# A helical minibinder against 8-oxo-dGTP diphosphatase

The surface that this minibinder covers on 8-oxo-dGTP diphosphatase consists mostly of loops, with a few strand and helix residues among them. It is rich in charged and polar side chains, interspersed with aromatic rings. Every structure and binding effect described here comes from computer prediction, and none from measurement.

Target sequence: MLAKNKSGWIVHEYLDVSEGDIGKYKNVTGSYAIIKIKDKYLIGYNNWRDQWEFPAGGIDAGETARQAAFRELFEETHQEVNDLEFKGLFRVTDSHGTEKYQAVYVGKLDELAPYVYSDSDEMTKIRLWDMKEDIGYVDECDVAIAKNVFCKR

Starting binder, 91 residues: MSELEEARRLLDEFEELFERSVEAGVTDEAGKRLDEIALRADELVPALRALIKASDYYSEMIYSDSSEFAAKKGRKEIAIARRLFEEALRQ

This is the structural model for those sequences.
């Protein structure tokens, strides 16, 4: 296993497959949009879970994994990118042991657009993070995913 | 037709189990069953995909005696699933 977070989710395996291969997998349920700005990464604070997380969320009915990645990025951080690069799938299990797959997309920005938040928003702040500074609790599954898709240049 | 009848039964079972379990206390056993129902329902009728999000919101309540916000989000996803399923039946 690559990581386990405090909510009991486990990241088991990175699958370096093509985006065209997504349809071969059952239970691709969510997408990540991990954004790099220079040597740092966009990360948001989830107020409900009291933790830092990379942008991600569930794929809606009628939506592709790519579309979900763009949507979740904007919904959670108010950031938009011109393109996202598919980096593969991660095989995970949730806290109940149910096997799922998460699609991972990466993108780049030169700078952050203004962040606009409301009192009901799940993510209440965003920042840039180098994956080294101690910023408090960060979802270990998210960190493992990001390290696997970025740190092997 | 039998796939649509099974899908409706799964949707009804999901909603009943979700609500009963939220009121009685969230458990790993119920969470696992909700996951199974959601994944099967999505496989049969993709319009029911919102149940997967609903099962994820159920799981977020597992470490809290009550998570009013997560339960509200889960109910919203169940309602979305039911609306889209009924729309698909009219096709």
């Amino acid at each position: 296993m690559l990581a386990k977070n405090k909510s009991g989710w486990i990241v088991h395996e990175y699958l370096d497959v093509s985006e065209g291969d997504i349809g071969k997998y059952k239970n691709v349920t969510g997408s990540y949009a991990i954004i790099k700005i220079k040597d740092k990464y966009l990360i948001g604070y989830n107020n409900w879970r009291d933790q830092w997380e990379f942008p991600a969320g569930g794929i809606d009915a009628g939506e592709t994994a790519r579309q979900a990645a763009f949507r979740e990025l904007f919904e959670e951080t108010h950031q938009e990118v011109n393109d996202l690069e598919f980096k593969g799938l991660f095989r995970v299990t949730d806290s109940h042991g149910t096997e799922k797959y998460q699609a991972v997309y990466v993108g780049k920005l030169d700078e952050l657009a203004p962040y606009v938040y409301s009192d009901s928003d799940e993510m209440t702040k965003i920042r840039l993070w180098d994956m080294k500074e101690d910023i408090g609790y960060v979802d270990e599954c998210d960190v493992a995913i990001a390290k696997n898709v970025f740190c092997k240049r | 037709m039998s796939e649509l009848e099974e899908a409706r039964r799964l949707l009804d079972e999901f909603e009943e189990l979700f609500e009963r379990s939220v009121e009685a206390g969230v458990t790993d056993e119920a969470g696992k069953r909700l996951d199974e129902i959601a994944l099967r329902a999505d496989e049969l009728v993709p319009a029911l995909r919102a149940l997967i999000k609903a099962s994820d919101y159920y799981s977020e309540m597992i470490y809290s005696d009550s998570s009013e916000f997560a339960a509200k989000k889960g109910r919203k996803e169940i309602a979305i699933a039911r609306r889209l399923f009924e729309e698909a039946l009219r096709q």

At the outset, binder helix 2 meets target K26, N27, H96, T98 and K100. Helix 3 reaches from the target's I59–A61 loop to its S7 and R49, and helix 4 rests against target W48. Each mutant is made from and compared with the parent, the best design so far. Both chains have an arginine numbered 49.

## The target's I59–A61 loop, W48 and K100

The first mutant combines R49A with F69H and ranks far worse than the starting design. In the parent, binder R49 lies along target I59, D60 and A61, while binder F69 leans on target W48. Both replacements offer less contact surface, and the mutant cannot be placed reliably on the target. The two effects cannot be separated here.

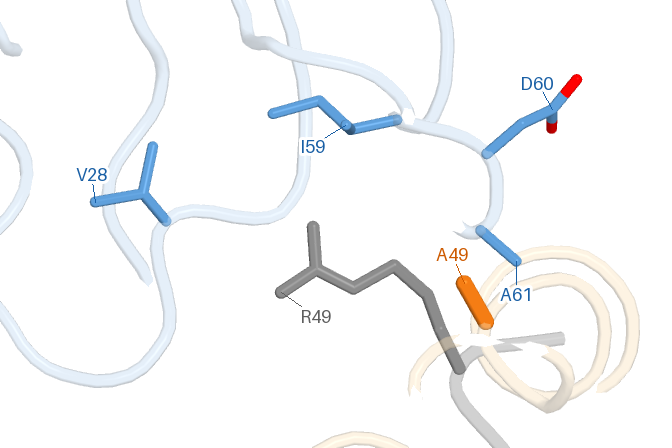
Binder mutation R49A beside target V28, I59, D60 and A61, with the old side chain gray, the new one orange and target residues blue. Throughout, dashed lines are the polar contacts of just the one model drawn; the discussion ignores those that don't recur across predictions.

S64T is predicted to be about neutral, and the parent stays. Binder S64, in the loop between helices 3 and 4, has no stable partner on the target. Threonine adds a methyl group but only grazes target W48 and R49, apparently too lightly to matter.

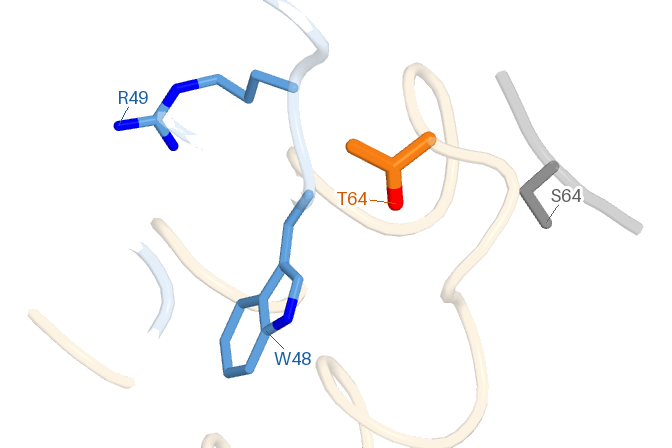
S64T near target W48 and R49, with the old binder superposed on the new pose.

Together, G31Q and R49H have a strongly negative predicted effect. Glutamine adds bulk where binder G31 just brushes target H96, and histidine shortens the side chain that runs along target I59–A61. No dependable binding mode emerges, so neither new residue can be assigned contacts.

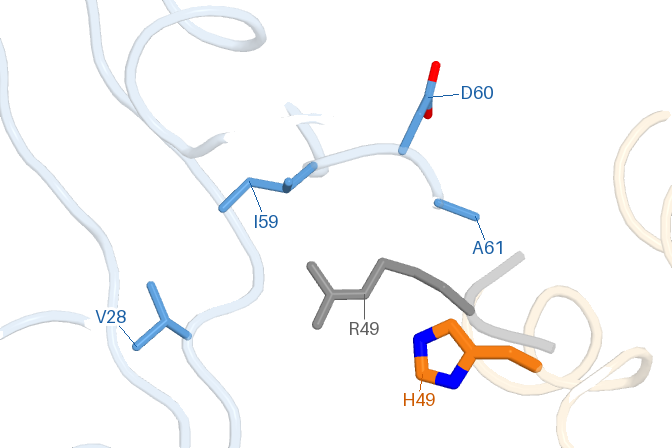
Binder R49H beside target V28, I59, D60 and A61.

The D56L mutant underperforms in silico by a wide margin. Binder D56, on helix 3, forms a salt bridge with target K100, although it also sits near the like charge of target D94. Leucine removes attraction and repulsion alike, and the binder's placement becomes uncertain. The salt bridge seems to be worth more than the repulsion costs.

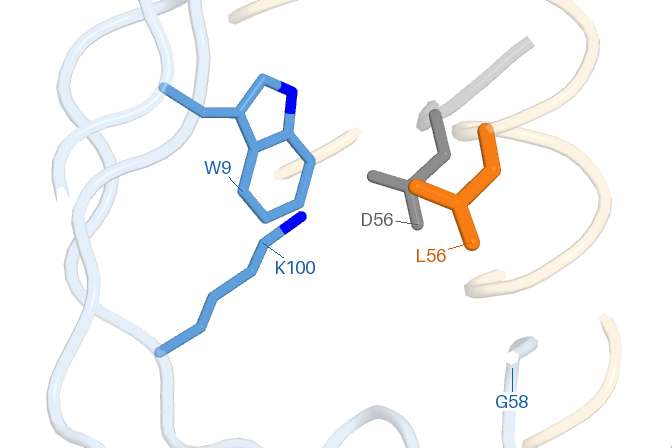
D56L among target W9, G58 and K100.

On its own, binder R49H is predicted to be strongly deleterious. The histidine still touches target D60 and A61 and makes a hydrogen bond to the backbone of I59, so the contacts do not readily explain so large a loss. Arginine's reach and positive charge may suit the acidic target D60 better than a short, mostly neutral ring does.

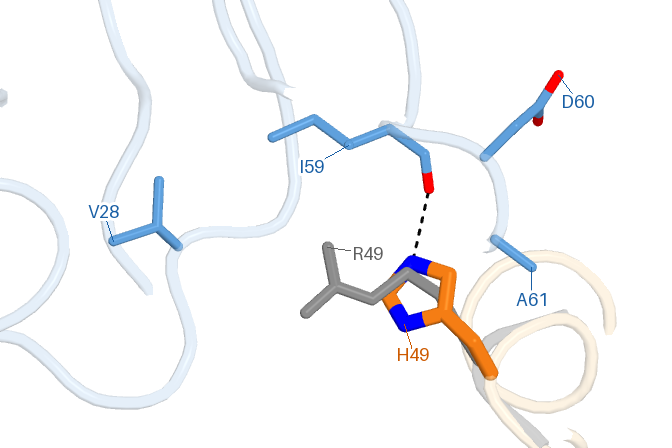
The single binder mutation R49H with target V28, I59, D60 and A61.

F69W ranks better and becomes the new parent. On binder helix 4, both the old phenylalanine and the new tryptophan lie against target W48. Since the partner is unchanged, the gain plausibly comes from the larger indole ring covering more of it.

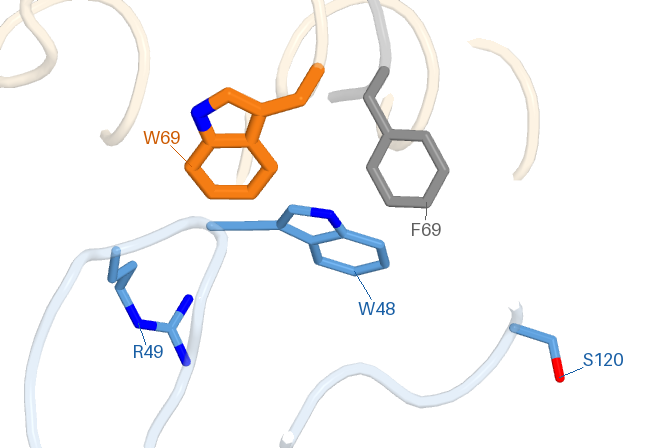
F69W next to target W48, R49 and S120.

## Around target R49, N27, H96 and I59

E60H is expected to hurt considerably. Binder E60 only skims target S7 and R49 in this parent, whereas histidine presses against that arginine. Contacts also shift elsewhere: binder D35 gains a salt bridge with target K100, and target H96 gains contact with binder I62 while losing its packing with D28 and its hydrogen bond to S59. A likely cost is the removal of negative charge beside target R49, though the rearrangement may contribute.

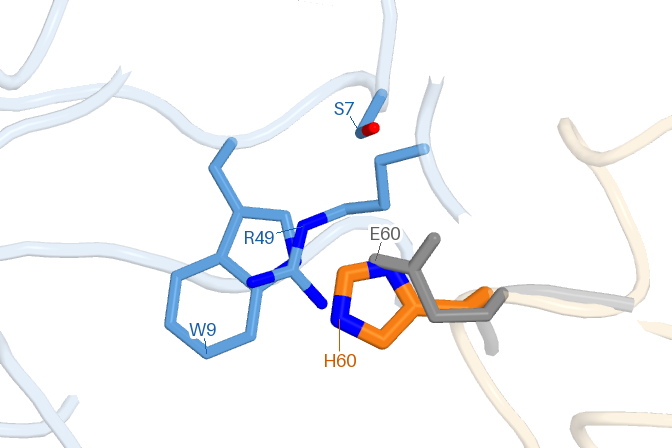
Binder E60H with target S7, W9 and R49.

With L39A, the design ranks far worse. Binder L39, on helix 2, rests on target N27, and trimming it to a methyl group leaves no well-defined complex. Even a polar residue offers surface for close packing, and alanine is probably too short to use it.

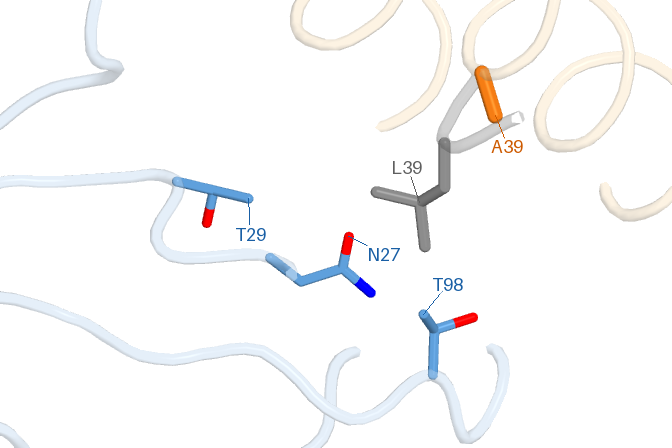
L39A facing target N27, T29 and T98.

The predicted effect of D28T with G31Y is strongly negative. In the parent, binder D28 lies against target H96 and hydrogen-bonds to it, with G31 lightly touching the same residue. The mutant has no trustworthy placement. Threonine may lose the hydrogen bond, or tyrosine may crowd a space that glycine leaves open.

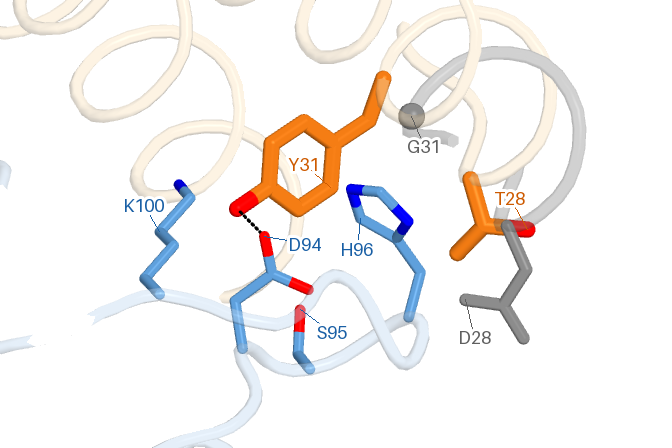
G31Y and D28T beside target D94, S95, H96 and K100.

Binder R49H, now made in the parent carrying W69, greatly underperforms in silico. As before, histidine bonds to the backbone of target I59 and stays against D60 and A61. The repetition suggests that the preference for arginine holds with either aromatic residue at binder position 69.

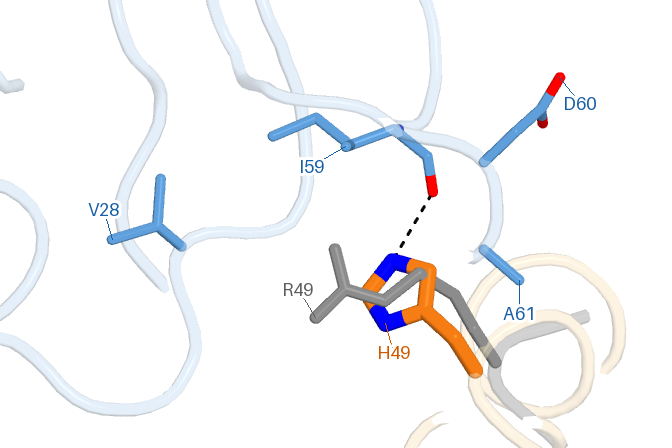
Binder R49H shown with target V28, I59, D60 and A61.

The double mutant E60D and A70F outperforms the parent in silico, and both mutations are carried forward. The new binder D60 forms a salt bridge with target R49, which the parent's glutamate hardly reaches. Binder F70 settles on target W48, where alanine has no lasting contact. In the connecting loop, binder S64 and S66 gain hydrogen bonds to the backbone of target W48, and S66 also nestles against that residue. The whole region appears to fit more closely, but neither mutation can be credited alone.

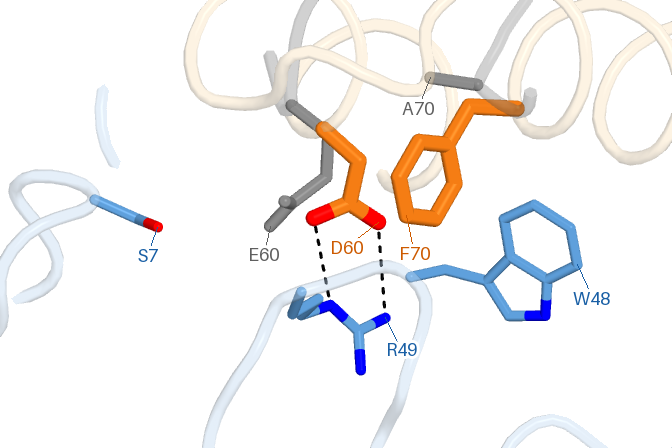
Binder E60D and A70F with target S7, W48 and R49.

## Helices 2 and 3 across the polar surface

D28H paired with Y57K is predicted to be roughly neutral and is not kept. Binder H28 retains a hydrogen bond to target H96, adds one to the backbone of S95 and lies against both. Binder S59 moves its hydrogen bond from target H96 to S95. Meanwhile, binder position 57 trades a faint contact with target E122 for a positive charge near target R49. Added contact and repulsion may cancel, or both may matter little.

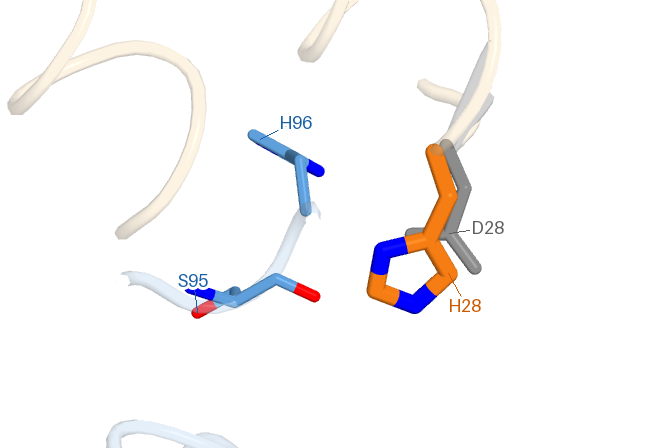
D28H next to target S95 and H96.

E43R ranks far worse. Binder E43, on helix 2, makes a salt bridge with target K26, and the mutant yields no credible docking arrangement. Reversing the charge would set arginine against lysine, presumably turning attraction into repulsion.

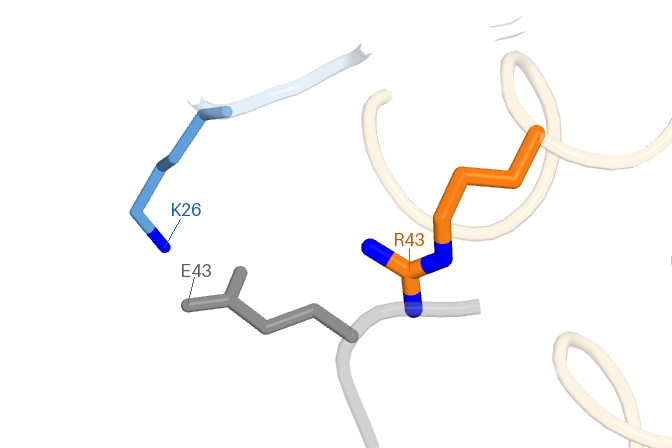
E43R near target K26, with the mutant superposed on the earlier design's pose.

Combining K53Q with I62H is expected to hurt badly. Binder K53 lies over target G58 and pairs with target D60, despite the nearby positive charge of target R71. Glutamine keeps only a glancing contact with G58. Binder H62 loses isoleucine's light touch on target H96, while binder S59 gains a hydrogen bond to target S95. The missing salt bridge is a plausible cause, but K53Q is not tested alone.

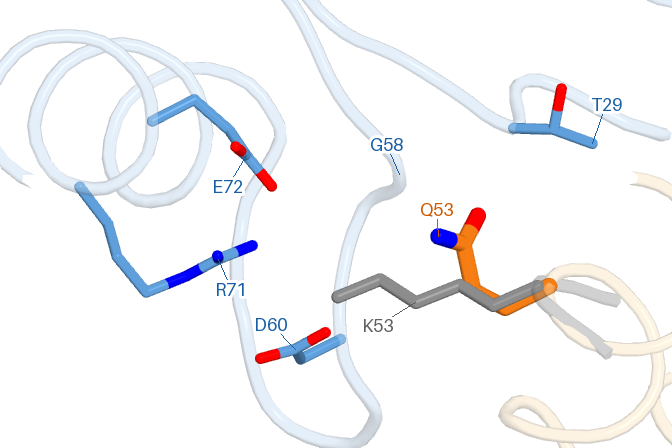
K53Q among target T29, G58, D60, R71 and E72.

The mutant carrying I52K and Y63F underperforms severely in silico. Binder I52 fits against target T29, whereas lysine hydrogen-bonds to target N27 instead. Binder R49 also loses contact with target D60, and binder E77 comes close to that like charge. At binder position 63, either ring lies on target S7 and S95. The altered contacts point toward position 52, although a role for the tyrosine hydroxyl cannot be excluded.

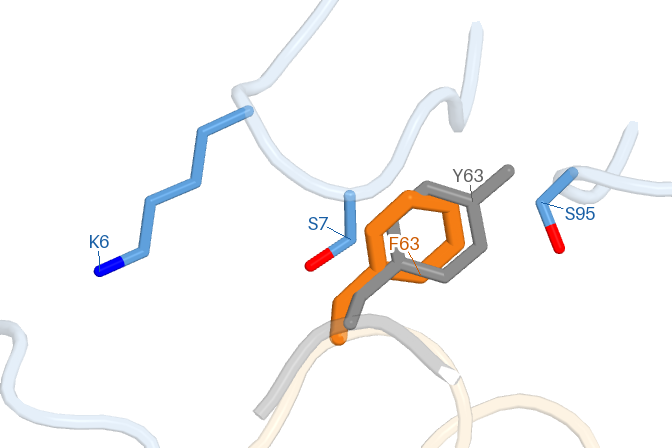
Y63F alongside target K6, S7 and S95.

## The target's W48–R49 loop

In the parent carrying D60, W69 and F70, S64T is predicted to be beneficial and is retained. Serine's hydrogen bond to the backbone of target W48 gives way to threonine's packing against target R49. Binder W69 also reaches target S120, while binder D28 loses a hydrogen bond to target H96. The same mutation is neutral in the starting design, so the intervening changes may have brought the loop close enough for an extra methyl group to count.

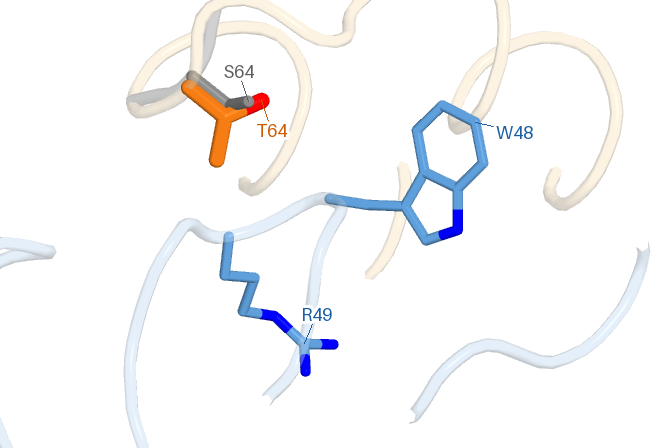
S64T beside target W48 and R49.

For K32E with F70Q, the predicted effect is strongly negative. Binder K32 leans on target H96 and binder F70 covers target W48 and R49, but their replacements scarcely meet H96 and W48, respectively. Binder T64 comes away from target R49, and binder S66 loses its bond to the W48 backbone. Binder W69 shifts from target S120 to E122, and a new salt bridge between binder K53 and target E72 does not compensate. Both mutated sites appear to loosen, so either could be responsible.

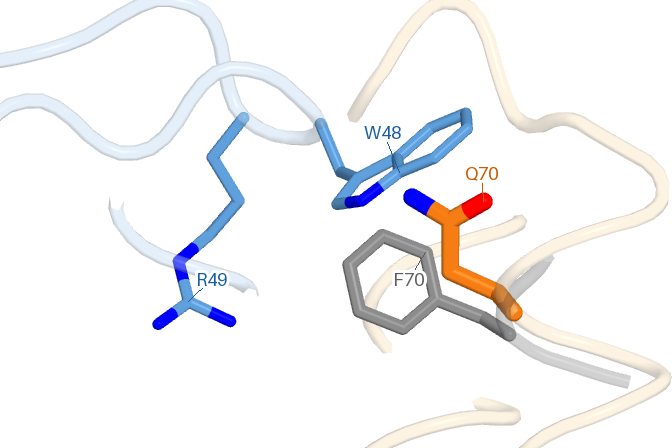
F70Q facing target W48 and R49.

Binder D60N ranks worse, leaving the parent in place. Asparagine has nearly the shape of aspartate but no charge, and the salt bridge with target R49 fades to a marginal contact. Binder W69 again moves from target S120 to E122. This close comparison suggests that the charge itself matters, in agreement with E60H.

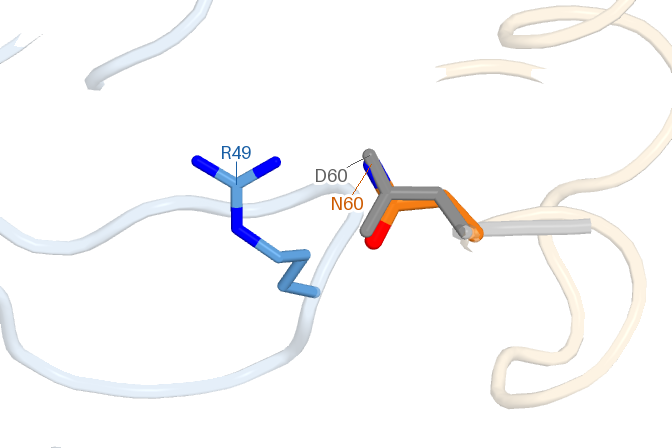
Binder D60N next to target R49.

## What this surface asks of a binder

The best design carries E60D, S64T, F69W and A70F. It ranks far better than the starting design, and its interface is predicted with confidence.

Final sequence: MSELEEARRLLDEFEELFERSVEAGVTDEAGKRLDEIALRADELVPALRALIKASDYYSDMIYTDSSEWFAKKGRKEIAIARRLFEEALRQ

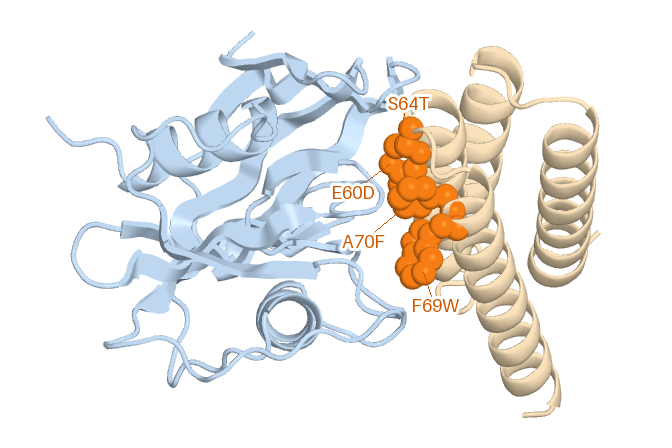
The whole final complex, with the target pale blue, the binder pale orange and side chains that differ from the start as orange spheres.

The predictions favor enclosing target W48 and R49, where all the retained mutations lie. This means large aromatic residues at binder positions 69 and 70 and an acid at 60. With those in place, threonine is preferred at binder position 64, while S66 bonds to the target backbone.

Elsewhere, they favor keeping complementary charges: binder E43 opposite target K26, binder D56 opposite target K100 and, less certainly, binder K53 opposite target D60. Binder D35 also pairs with target K100, but is never varied. Binder position 49 does best with arginine along target I59–A61, and position 39 with leucine against target N27. Position 52 probably prefers a nonpolar side chain against target T29. Binder D28, G31 and K32 appear to suit target H96, although they are changed only in double mutants, one of which tolerates histidine at 28.

The changes predicted to be worth avoiding are neutralizing or reversing the salt bridges, shortening binder R49 or L39 and, on evidence from paired mutations only, adding bulk at position 31 or polarity at 52 or 70. In these models, a new hydrogen bond is no assurance of improvement when it displaces close packing or a matched charge.